An arginine in a loop of the Pseudomonadota ADP-ribosyl-(dinitrogen reductase) hydrolase gives this site its character, offering a charge, a long side chain and an accessible backbone beside a hydrophobic patch.

Target sequence: MGIIISKQILEKLTDRHGVSEKEVHEAFDNRTGKLLFDLREQHATDPRTQWFIALTNHRRLLKVCFVPREGNVHIRTAYIASDEELRIYRAHGKPSDF

Starting 83-residue minibinder: NHYEVASGPEGQASARLFFSIPLRRLSTAGSPAELARRQRIIFEHAKEFVKGASPEQRREVYAEAAARGLDPDLLARLKREVQ

Backbone model:
């Protein structure tokens, strides 16, 4: 049971989003809000993609998207949450520390 | 609306993983304050899972949490809150 990030995904996180693998793990450790489904039809996956926003240890607000598969969490993407995404997550995810 | 709280079998599977992953790292907390913070987060993640869990799954989670060092007072509180 673990967090799986493919090499291709990790390169995108690092190069395009400025997000490290360590920060993804920190977001998992620090999550205080609920997990949400991504129900957008153009992003349909099987199993469905889930997402949350959490603080890293250096207090970056990181959005993480993943698919649970075969007893692991497979990372789809992670990046600094936009203001709109923060508004949505505060309303539905109800985090306790932001 | 394409944003809903994850529920059903998919949400349950994720809740189990989110409880199990950080629990395995509980012993690596540094300061007493960091340990206390991790304990509170793990407690809330356990609540997410056990609300949808069978009695057998609940017993497994409680035993796992105890074995990994979740604060006995928090564990007792978890059992009371889920009934």

That arginine is target R31. The binder's first helix covers the patch, its second runs past target D29 to T32, and its N-terminal strand pairs with target L35 to L39. All structures here are modelled, and all effects on binding are computed from them rather than measured.

## Mutant 1: F18Y+R37M

Binder F18, in the first helix, nestles among target F28, R31, L35, F52 and F66, while R37, in the second, hydrogen-bonds to target N30. Predicted affinity falls sharply, and no reliable pose emerges. Burying a tyrosine hydroxyl may be costly, though methionine also forfeits the hydrogen bond.

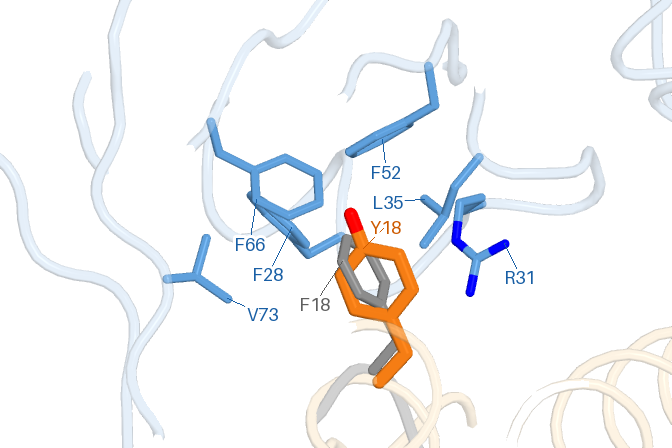
F18Y near target F28, L35 and F66, with the old side chain gray, the new one orange and target residues blue. Dashes in these pictures mark polar contacts in a single prediction; a bond that most other predictions lack is treated as absent in the text.

## Mutant 2: E10W+L17N+R25L

Along the binder's first helix, E10 and R25 form salt bridges with target R48 and D29, and L17 touches target M1 and G71 to V73. The predicted effect is strongly negative. Placement becomes uncertain, plausibly because both charge pairs vanish as a nonpolar contact turns polar.

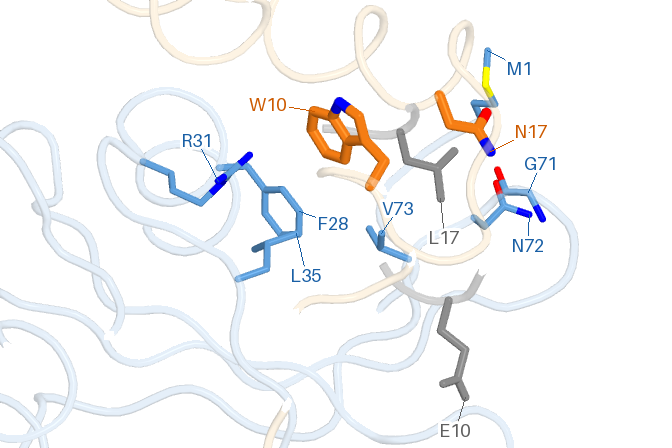
E10W and L17N, with target M1, N72 and V73.

## Mutant 3: V5R+E48K

V5 on the binder's strand rests against target K34 and L36, and second-helix E48 pairs with target R31. This mutant ranks far lower, without a dependable pose. Both mutations put positive charge near basic target residues, suggesting repulsion.

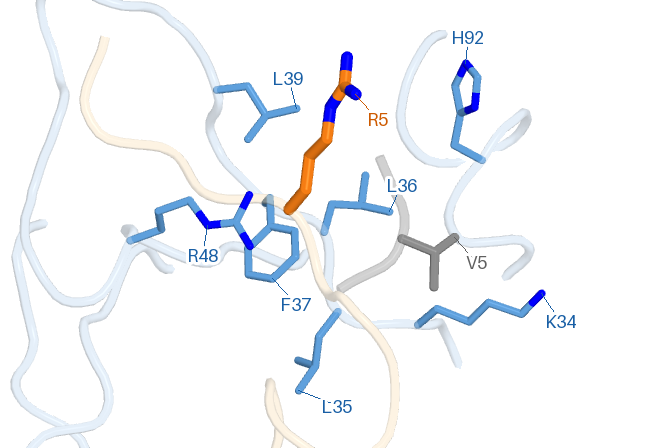
V5R beside target K34 and L36.

## Mutant 4: H2I+H45D

Binder H2 lies against target L39 and R40, while second-helix H45 hydrogen-bonds to the backbone of target R31. The pair is predicted to destabilize the complex severely, leaving its geometry unresolved. Aspartate may be too short to replace H45, and it cannot donate a side-chain hydrogen bond.

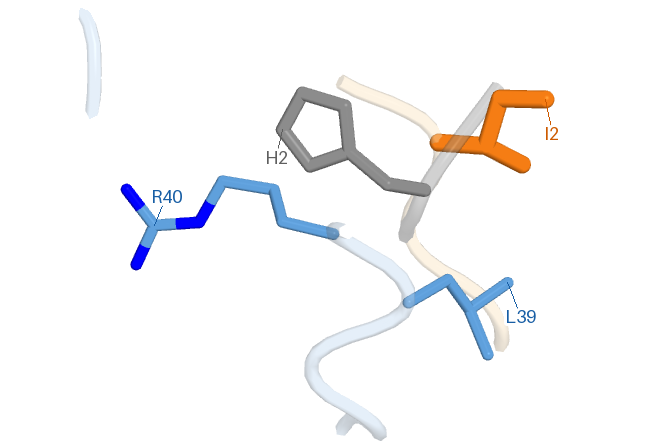
H2I next to target L39 and R40.

## Mutant 5: N1D+I21M

Binder N1 grazes target L39, and first-helix I21 sits on target G2 and I3. Predicted affinity falls. Binder D1 finds no lasting partner, and M21 shifts to target I3 and F28. The binder also loses its E10 salt bridge and L17's contact with target M1, so the helix may be seated less well.

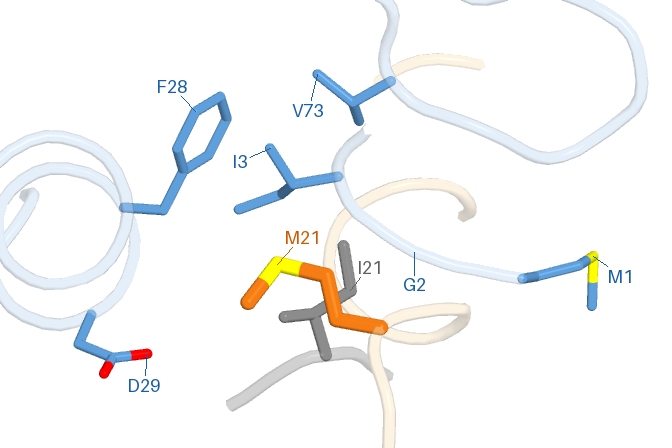
I21M among target G2, I3 and F28.

## Mutant 6: H2Q+A13E

Binder H2 shares a backbone hydrogen bond with target L39, whereas first-helix A13 has no regular contact. The mutant ranks higher and replaces the starting design as the current lead. Binder Q2 hydrogen-bonds to target R40 and W51, N1 pairs with the backbone of target L39 and R40, and E13 reaches target P68. Either the better-anchored terminus or the added packing could be responsible.

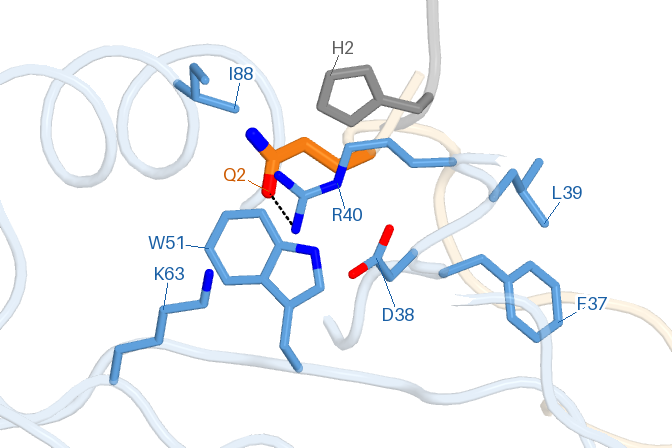
H2Q with target D38, R40 and W51.

## Mutant 7: R25P+E48H

Binder R25 hydrogen-bonds to target H25 and pairs with target D29; binder E48 now only brushes target R31. The mutations are predicted to weaken binding greatly, and no convincing pose remains. Proline removes the charge and probably distorts the helix.

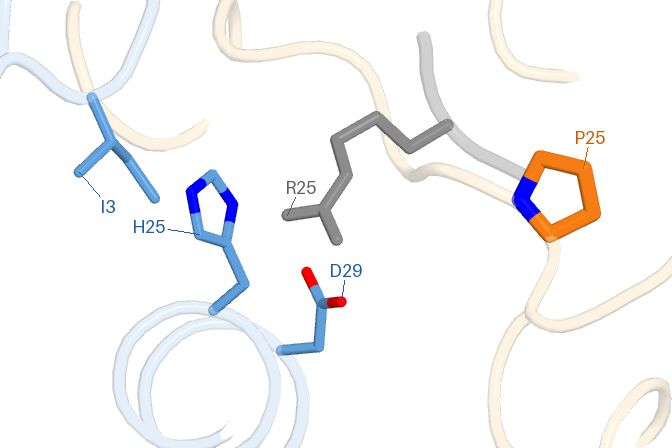
R25P facing target I3, H25 and D29.

## Mutant 8: F18V+I41W+E48Q

Binder F18 fills the hydrophobic patch, second-helix I41 leans on target N30, and E48 skims target R31. Predicted affinity drops steeply, with no trustworthy arrangement to inspect. Valine may underfill the patch while tryptophan crowds the neighbouring loop.

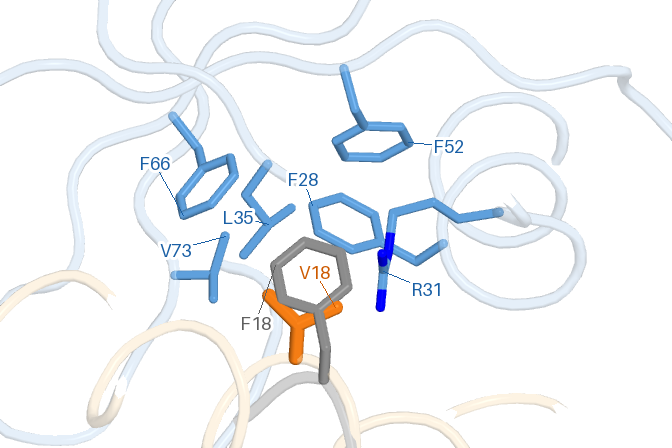
F18V amid target F28, L35, F52 and F66.

## Mutant 9: A6S+E13F+H45Q

Binder A6, just past the strand, tucks against target L35, F37 and Q50. Binder E13 touches target P68, and H45 bonds to target R31. The mutant ranks far below the current lead and cannot be placed reliably. A hydroxyl may suit the snug alanine site poorly, but the other mutations could equally be responsible.

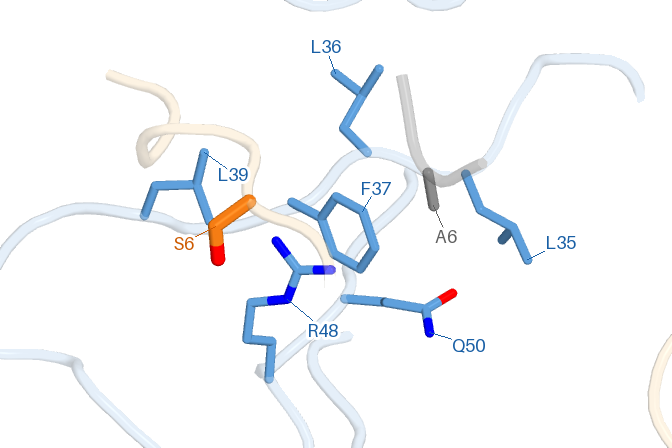
A6S against target L35, F37 and Q50.

## Mutant 10: F18G+E34N

Binder F18 spans the patch from target F28 to F66, while second-helix E34 hardly reaches target N57. The predicted effect is heavily negative. Binder G18 makes only a backbone hydrogen bond to target R31, N34 has no stable contact, and N1 loses its backbone pairing. The cavity left by the ring is the likeliest cause.

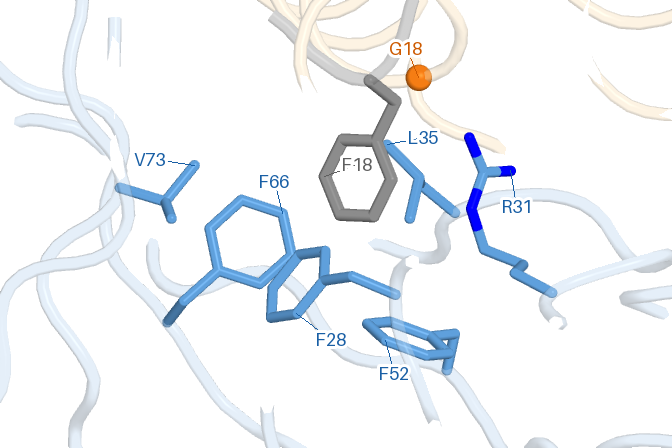
F18G with target F28, R31 and F66.

## Mutant 11: N1S+R58K

Binder N1 pairs with the backbone of target L39 and R40; R58, in the third helix, has no persistent target contact. Predicted affinity rises, and both mutations join the current lead. Binder S1 is scarcely engaged and K58 stays free, while Y3 gains contacts with target R40 and W51 as Q2 loses its bonds to them. This exchange does not clearly explain the gain.

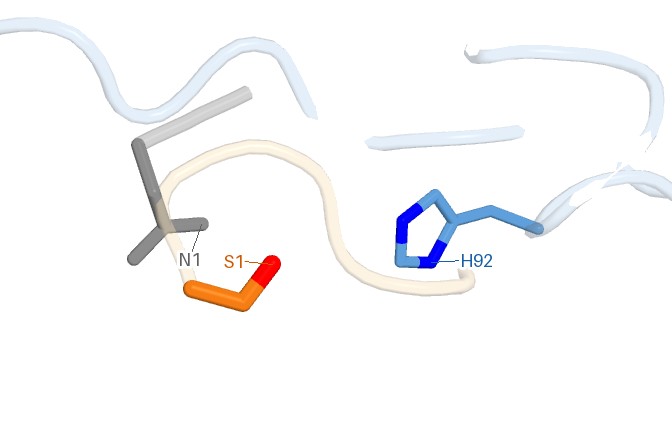
N1S near target H92.

## Mutant 12: S1M+R25Y+E34N

Binder S1 brushes target L39 and H92, R25 engages target H25 and D29, and E34 now hydrogen-bonds to target N57. The combination is predicted to weaken binding. The new methionine settles on target H92, but binder Y25 merely grazes target M1 and N34 disengages. The lost polar contacts probably outweigh the added packing.

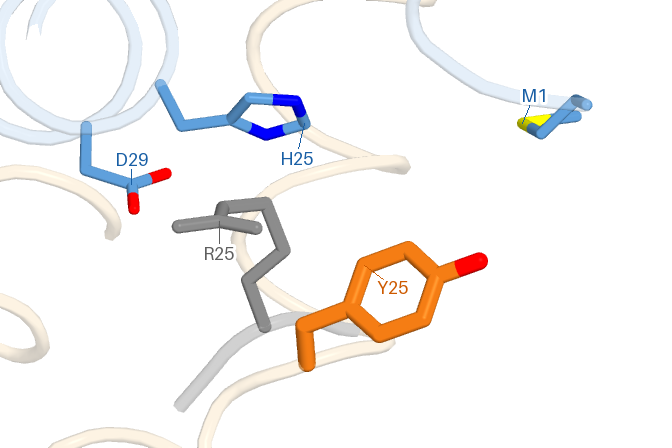
R25Y with target M1, H25 and D29.

## Mutant 13: A6G+E34D+I41T

Binder A6 fits against target L35 to F37, E34 bonds to target N57, and I41 covers target N30 and T32. This mutant ranks much lower, and its pose is uncertain. Every side chain shrinks, which may loosen the strand and second helix together.

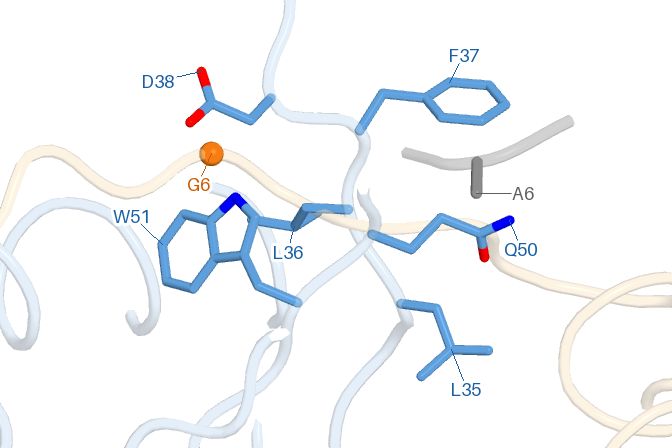
A6G alongside target L35, F37 and Q50.

## Mutant 14: E10I+S20D+P22R

In the binder's first helix, E10 contacts target F37 and R48, S20 touches target M1, and P22 just reaches target F28 and D29. The set is predicted to stabilize the complex and becomes the current lead. Binder I10 keeps target F37 without the salt bridge, and D20 keeps target M1. Binder R22 lies across target F28 and D29 and hydrogen-bonds to the backbone of target F28 and R31. Those bonds, and removing a helical proline, may outweigh the like charge of target R31, though no mutation is tested alone.

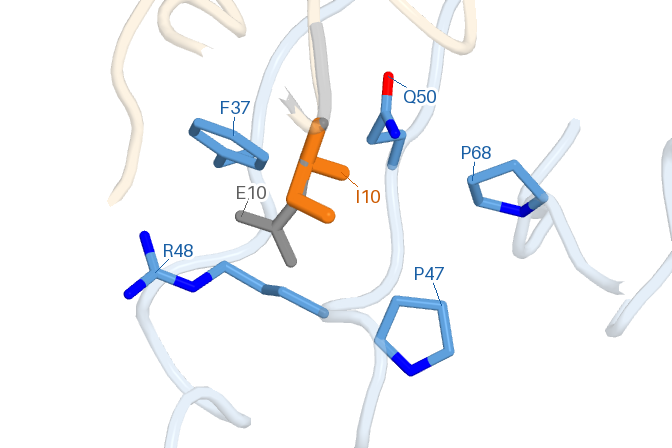
E10I beside target F37, R48 and Q50.

## Mutant 15: S14T+F18L+R22F

Binder S14 hydrogen-bonds to target Q50, F18 occupies the patch, and R22 grips the target backbone. Predicted affinity falls a long way. Binder T14 retains its bond, but L18 reaches only target F28 and V73, and F22 packs without hydrogen bonding. Both losses plausibly contribute.

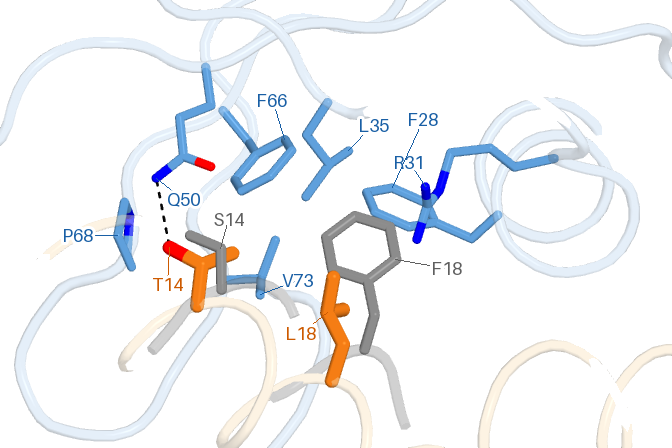
F18L and S14T, with target F28, Q50, F66 and V73.

## Mutant 16: F18P+R22M

Binder F18 and R22 both contact target F28 and R31, with the ring extending across the patch. The predicted effect is negative. Binder P18 touches only target L35 and F66, M22 rests on target R31, and S14 loses its bond to target Q50. Reduced packing and bonding probably account for this, but do not explain why the penalty is milder than in the other F18 mutants.

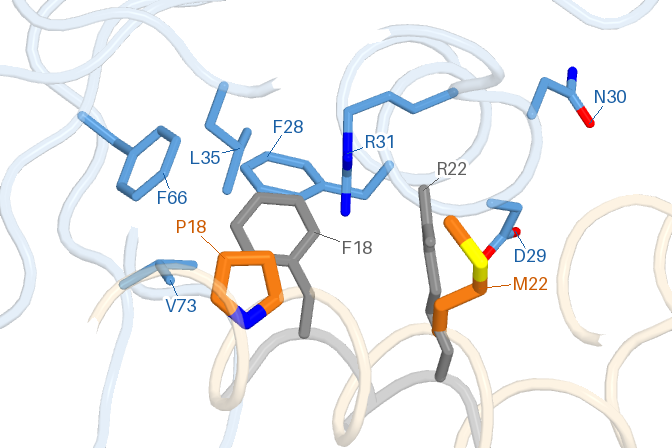
F18P and R22M, with target R31, L35 and F66.

## The resulting design and what the target wants

Mutant 14 is the best overall, carrying N1S+H2Q+E10I+A13E+S20D+P22R+R58K, and its predicted affinity is far above that of the start.

Final sequence: SQYEVASGPIGQESARLFFDIRLRRLSTAGSPAELARRQRIIFEHAKEFVKGASPEQKREVYAEAAARGLDPDLLARLKREVQ

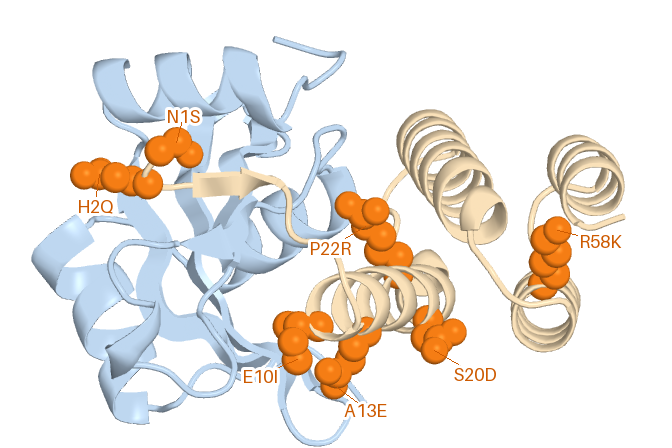
The final complex, with the target pale blue, the binder pale orange and side chains that differ from the start as orange spheres.

The predictions favor a hydrophobic helix face centred on binder F18, with L17 and I21 alongside and I10 on target F37. Every mutant replacing F18 ranks lower, although each carries other mutations too. Binder Q2, E4 and A6 supply backbone pairing, with small, nonpolar alanine apparently suited to position 6.

Around that core, the models favor polar side chains with reach: binder R22 and H45 for the backbone around target R31, R25 and R38 for target D29, and E34 and R37 for target N57. Binder S14 adds a compact hydroxyl for target Q50. As inferences from combined mutations, the predictions argue against shrinking F18, making the core polar, removing the charge of R25, or placing positive charges at binder positions 5 and 48 together.